Substitutions in a minibinder against the MPN domain of FN0909

Target, the MPN domain of UPF0758 protein FN0909 from Fusobacterium nucleatum subsp. nucleatum: KISNKDILLKYLRNKIGYEEIEKFYVIYLSSSNEVIEFEENSVGTLDRSSVYPREIYKKVINLNAKSIILAHNHPSDNITPSKSDIELTNEIAKGLKNFGALLIEHIIITKNSYFSFLEEGLI

Starting design, a 94-residue minibinder: GREEAIRELEEVKREGERGLGEAMAVLARVMELKAAGFDPPLMNRLEDNTIILAFAYFLLAEVSERAQELLREGKIRRAEKYIRKVEALIRILQ

The site on the target combines a helix bearing Asn4, Lys5, Leu8, Tyr11, Leu12 and Lys15 with a mostly nonpolar strand surface that includes Ile27, Ile69 and Ile107. The Asn33 to Val35 loop and a helix carrying Leu118 and Glu119 also contribute. Binder helix 1 lies against the first of these helices, helix 2 spans the site, and helix 3 reaches target Asn33, Ile104, Leu118 and Glu119.

All structures and outcomes come from a structure prediction model and its scoring of the interface, with nothing measured in the laboratory. Each variant is made from and compared with the incumbent, the best design up to that point.

(1) Valine in place of Leu20, in binder helix 1, is predicted to be deleterious. Leucine rests against target Asn4, whereas the variant cannot be placed reliably on the target. Valine's shorter reach and lower helix propensity are both possible causes.

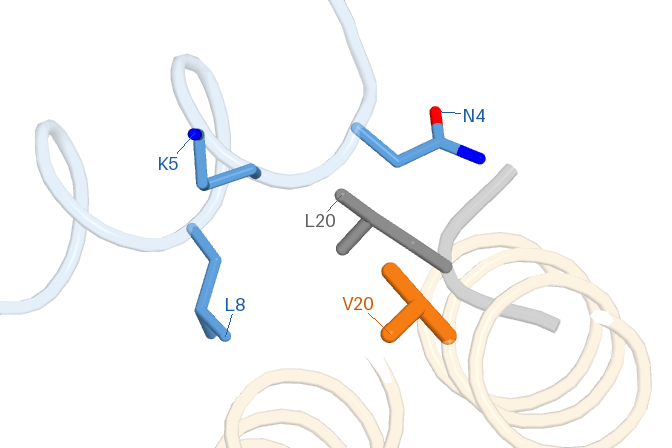
Valine in place of Leu20 near target Asn4, Lys5 and Leu8, with the old side chain gray, the new one orange and target residues blue. Only one of the repeated predictions is pictured each time, with dashes for its possible hydrogen bonds; only those that persist from model to model count as bonds in the text.

(2) Glutamate in place of Asp48 together with arginine in place of Phe55, both in helix 2, scores below the incumbent. Asp48 forms a salt bridge with target Lys15, and Phe55 sits among target Leu8, Leu12, Glu105 and Ile107. The variant's binding mode is uncertain. Burying a charge in mostly nonpolar surroundings is plausibly costly, but the two effects cannot be separated.

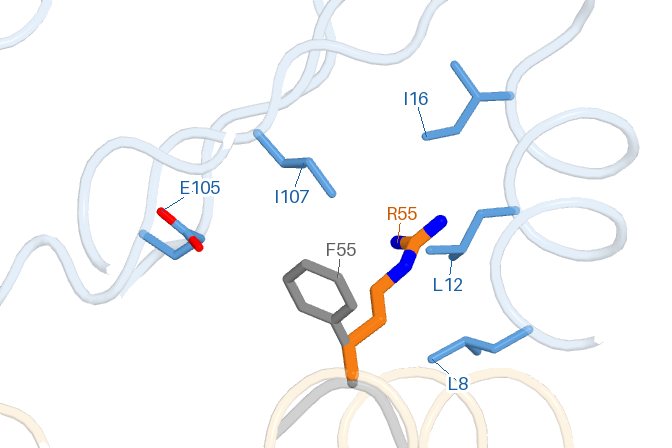
Arginine in place of Phe55, overlaid on the earlier pose, with target Leu8, Leu12, Glu105 and Ile107.

(3) With leucine in place of Tyr82, in helix 3, predicted affinity increases greatly. Tyrosine hydrogen-bonds to the backbone of target Glu119, while leucine only grazes Leu118, Glu119 and Gly121. These light contacts do not explain the gain. Removing the ring may let the binder settle differently, since binder Leu20 now reaches target Leu8 and binder Phe55 replaces Ile52 against target Ile69. This variant becomes the incumbent.

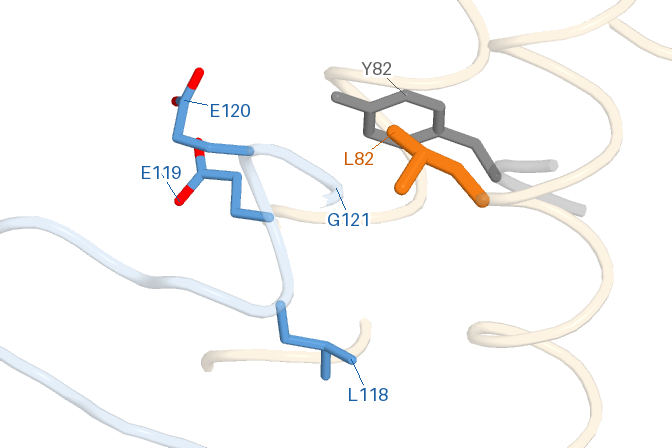
Leucine in place of Tyr82, with target Leu118, Glu119 and Gly121.

(4) Tryptophan in place of Ile52, in helix 2, is far inferior by the score. Isoleucine touches target Leu29 and Val35, and the indole spreads over Leu12, Ile27, Val35, Phe38 and Ile69. However, binder Glu47 loses its hydrogen bond to target Tyr11, and binder Glu62 leaves target Lys5. The bulk may disturb the seating of the whole helix.

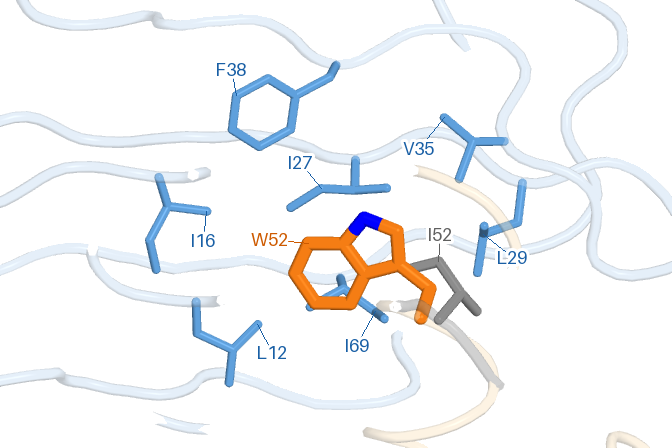
Tryptophan in place of Ile52, with target Leu12, Ile27, Leu29, Val35, Phe38 and Ile69.

(5) Glutamine in place of Ala56, in helix 2, is predicted to be beneficial. Alanine has no consistent partner, whereas the longer amide side chain hydrogen-bonds to target Asn33, probably helping to anchor the helix to that loop. Binder Ile52 also regains target Ile69. The new incumbent carries Gln56 and Leu82.

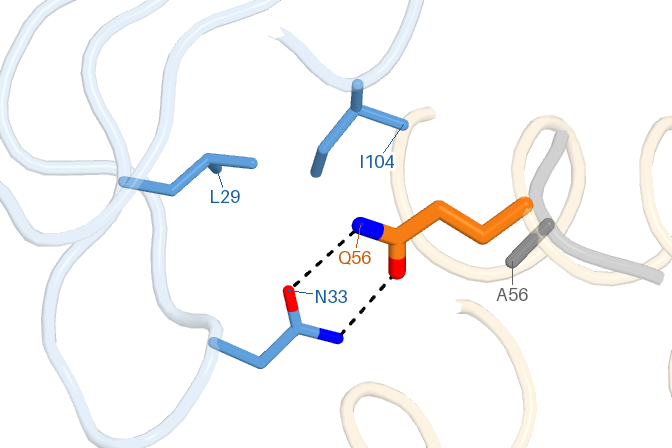
Glutamine in place of Ala56, with target Leu29, Asn33 and Ile104.

(6) The variant with tryptophan in place of Glu62, in helix 2, is predicted to bind more weakly. Glutamate forms a salt bridge with target Lys5, although it also lies near the like charge of target Glu119. Tryptophan merely rests against Lys5, which apparently does not make up for the lost ion pair.

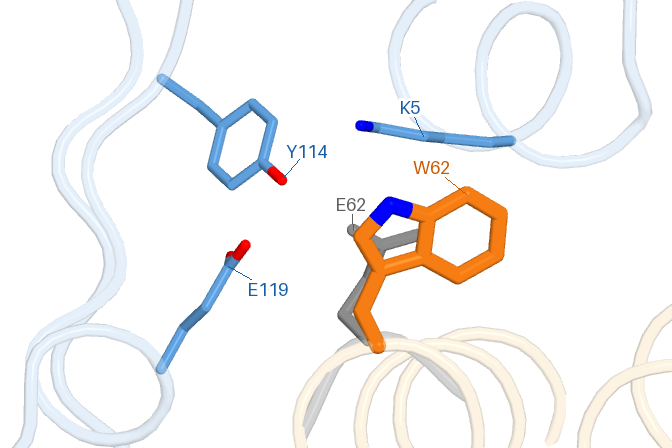
Tryptophan in place of Glu62, with target Lys5, Tyr114 and Glu119.

(7) Tyrosine in place of Leu59, in helix 2, scores far below the incumbent. It keeps leucine's contact with target Glu105 and adds Ser116. Other contacts shift as well, with several forming while binder Asp48 leaves target Val35. The ring may be too large here, though the contacts do not account for so large a loss.

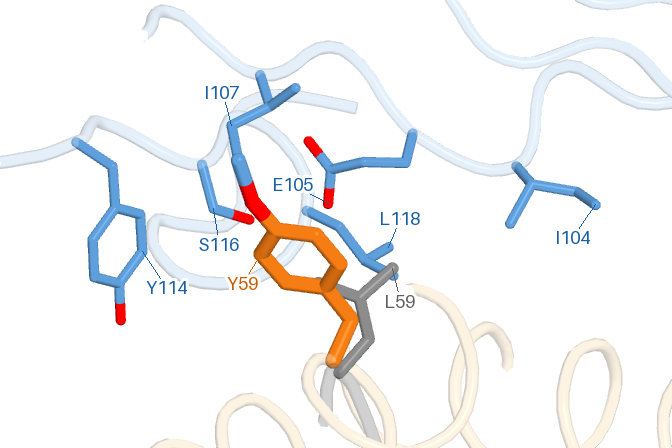
Tyrosine in place of Leu59, with target Glu105, Ile107 and Ser116.

(8) With aspartate in place of Ile51, in helix 2, predicted affinity decreases sharply. Isoleucine lies against target Tyr11, and the variant yields no dependable arrangement of the complex. A short, charged side chain is probably a poor replacement for hydrocarbon beside this aromatic residue.

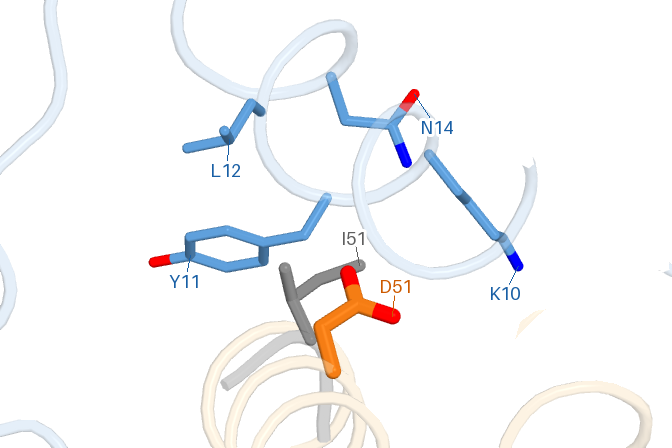
Aspartate in place of Ile51, with target Tyr11 and Leu12.

(9) Methionine in place of Asn49 with serine in place of Gln56, both in helix 2, is predicted to be strongly deleterious. Asn49 hydrogen-bonds to the backbone of target Val35, a residue that methionine only brushes, and serine does not keep glutamine's bond to target Asn33. The salt bridge to target Lys15 also passes from binder Asp48 to Glu47. Losing both polar links to the loop is a likely cause, although each substitution's share is unknown.

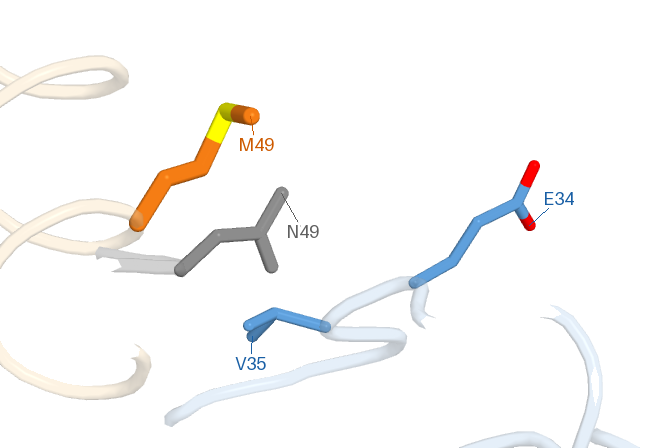
Methionine in place of Asn49, with target Glu34 and Val35.

(10) Arginine in place of Lys81, in helix 3, is predicted to be neutral. Lysine donates a hydrogen bond to the backbone of target Gly121, while arginine finds no lasting partner, suggesting that this bond contributes little. The incumbent keeps lysine.

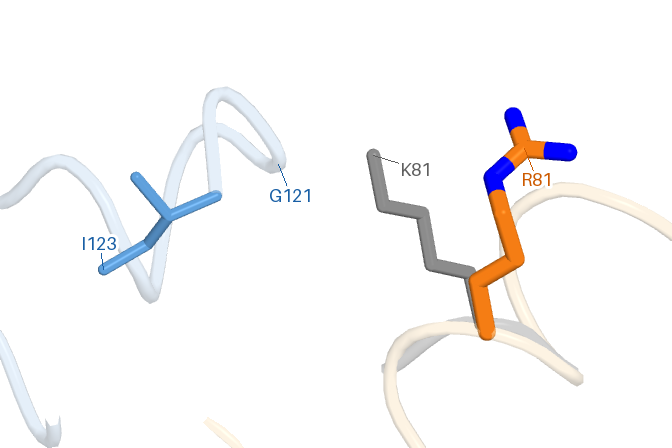
Arginine in place of Lys81, with target Gly121 and Ile123.

(11) Arginine in place of Phe55 in helix 2, now with phenylalanine in place of Leu89 in helix 3, scores far below the incumbent. Phe55 contacts target Leu12, Ile69, Glu105 and Ile107, whereas Leu89 only skims target Ile104 and Leu118. The variant's placement is too uncertain to assign new contacts. Arg55 is shared with variant 2, which makes it the likelier cause, but it is never tested alone.

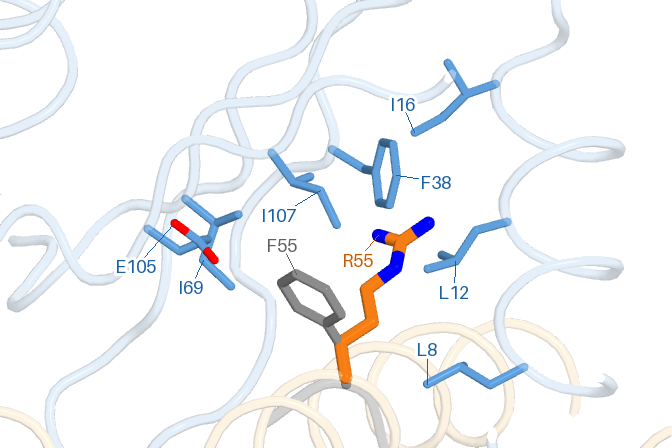
Arginine in place of Phe55, overlaid on the earlier pose, with target Leu12, Ile69, Glu105 and Ile107.

(12) Leucine in place of Phe58, in helix 2, is inferior by the score. Both side chains touch target Lys5 and Leu8, but only phenylalanine extends to Tyr114. The missing aromatic contact may explain the decline, along with the separation of binder Asp48 from target Val35.

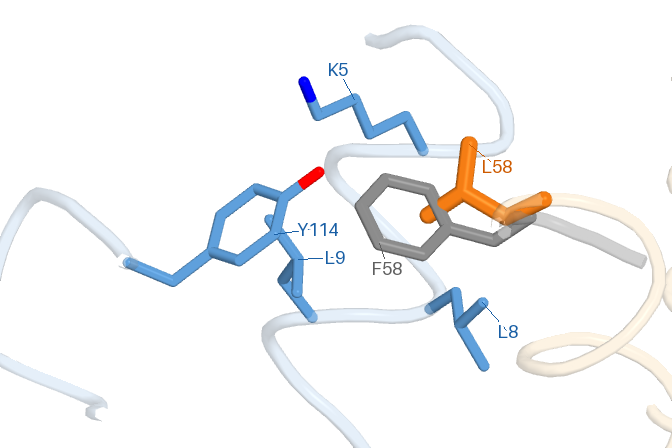
Leucine in place of Phe58, with target Lys5, Leu8 and Tyr114.

(13) With tyrosine in place of Asn49 and histidine in place of Glu62, both in helix 2, the design is predicted to bind much more weakly. The original residues supply a hydrogen bond to the target Val35 backbone and a salt bridge to target Lys5, respectively. Both may be lost, but the modelled complex is unreliable and neither substitution can be singled out.

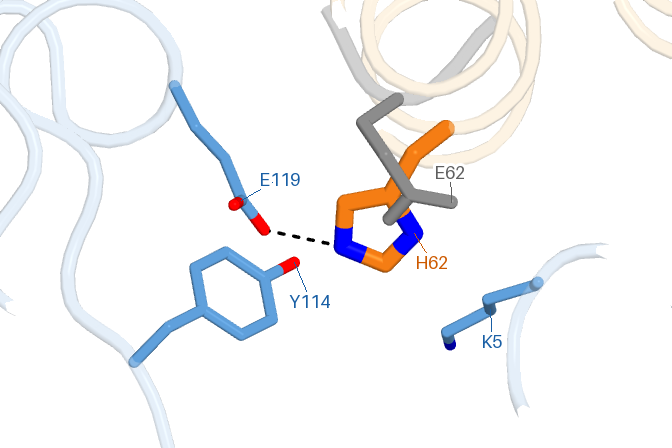
Histidine in place of Glu62, with target Lys5, Tyr114 and Glu119.

(14) Arginine in place of Glu62 leaves predicted affinity about unchanged. The salt bridge switches from target Lys5 to target Glu119, removing a like-charge pairing. Meanwhile, binder Val63 and Arg66 lose contact with Glu119, and binder Lys85 loses its hydrogen bond to the target Ile123 backbone. Gains and losses may cancel, and glutamate is retained.

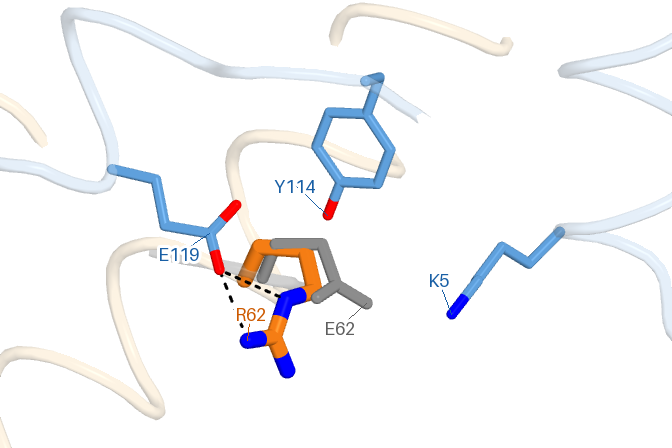
Arginine in place of Glu62, with target Lys5, Tyr114 and Glu119.

(15) Isoleucine in place of Val63 with proline in place of Arg66, both in helix 2, is predicted to be deleterious. Isoleucine preserves valine's contacts with target Leu118 and Glu119, but proline gives up arginine's contact with Glu119. Proline also lacks the amide hydrogen used in helical bonding, so it is the more plausible cause, though its effect is not isolated.

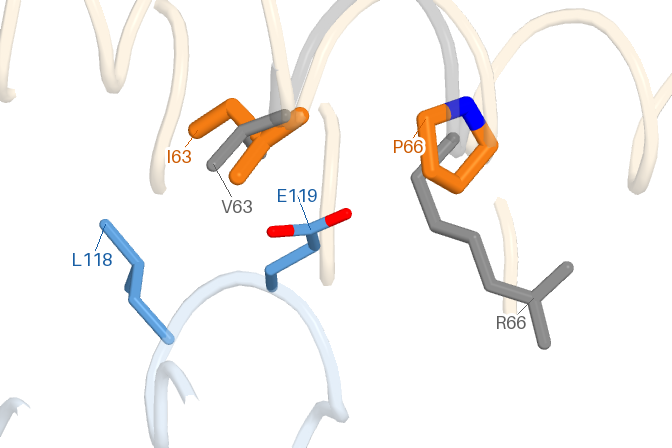
Isoleucine in place of Val63 and proline in place of Arg66, with target Leu118 and Glu119.

(16) Valine in place of Met24 with histidine in place of Leu27, both in helix 1, scores above the incumbent. Methionine touches target Asn4, Ile7 and Leu8, of which valine keeps only Ile7, and histidine lies against target Tyr11 as leucine does. The contacts offer no clear explanation, and neither substitution can be credited alone. Both are carried into the new incumbent.

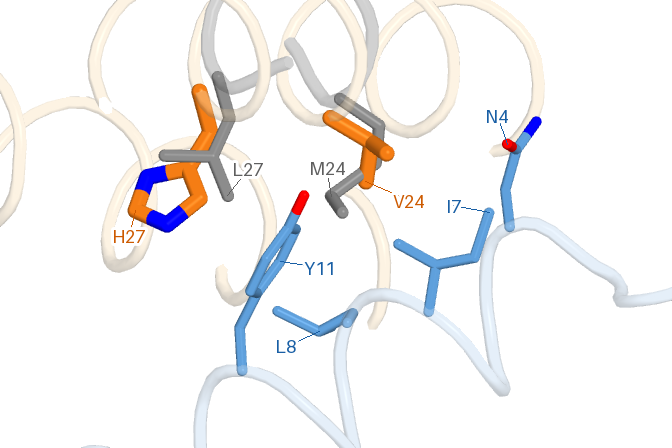
Valine in place of Met24 and histidine in place of Leu27, with target Asn4, Ile7, Leu8 and Tyr11.

(17) Phenylalanine in place of His27 is predicted to be neutral. Either ring rests on target Tyr11, so histidine's polar nitrogens appear unnecessary. Among other shifts, binder Glu47 gains a hydrogen bond to Tyr11, while binder Ile51 leaves target Leu12. Histidine stays.

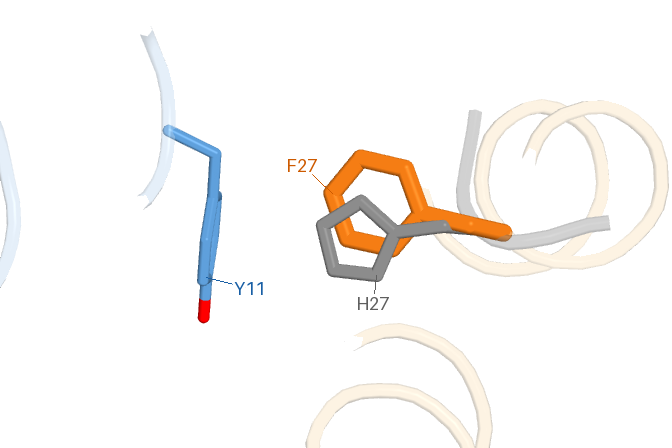
Phenylalanine in place of His27, with target Tyr11.

(18) Arginine in place of Glu62, now alongside Val24 and His27, scores about level with the incumbent. Here glutamate lies near target Glu119 without bridging to Lys5. Arginine forms a salt bridge with Glu119 and a hydrogen bond to target Tyr114, but binder Ile51 and Ile52 lose target Leu12 and Phe38, respectively. The added polar contacts bring no evident net benefit, and the substitution is not kept.

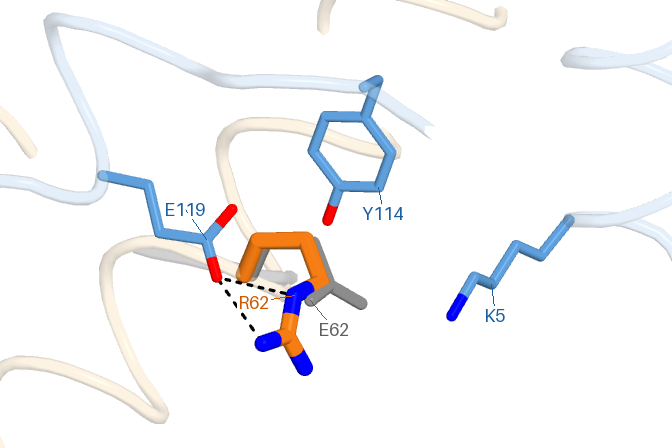
Arginine in place of Glu62, with target Lys5, Tyr114 and Glu119.

The best design overall is variant 16, which differs from the start by Val24, His27, Gln56 and Leu82. It scores far above the starting design, and its interface is predicted with confidence.

Final sequence: GREEAIRELEEVKREGERGLGEAVAVHARVMELKAAGFDPPLMNRLEDNTIILAFQYFLLAEVSERAQELLREGKIRRAEKLIRKVEALIRILQ

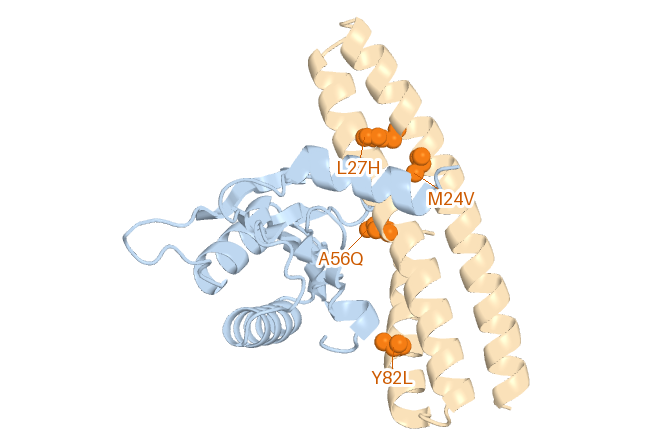
The final complex, with the target pale blue, the binder pale orange and side chains that differ from the start as orange spheres.

The predictions favor a binder whose helix 2 carries the interface with closely fitted nonpolar side chains. Ile51 meets target Tyr11 and Leu12, Ile52 and Phe55 cover the strand surface around target Ile69, Phe58 reaches target Tyr114, and Leu59 lies against target Glu105. Polar anchors accompany this core: an acid at binder position 48 for target Lys15, and amides at 49 and 56 for the target Val35 backbone and Asn33. On the other binder helices, the predictions favor leucine at 20, leucine over tyrosine at 82, and valine at 24 combined with histidine or phenylalanine at 27. Binder position 62 accepts either glutamate or arginine, and 81 either lysine or arginine.

The predictions disfavor large rings at binder positions 52, 59 and 62, smaller side chains at 20 and 58, and aspartate at 51. On the weaker evidence of paired substitutions, they also disfavor arginine at 55, proline at 66 and removal of the amides that bond to the target loop.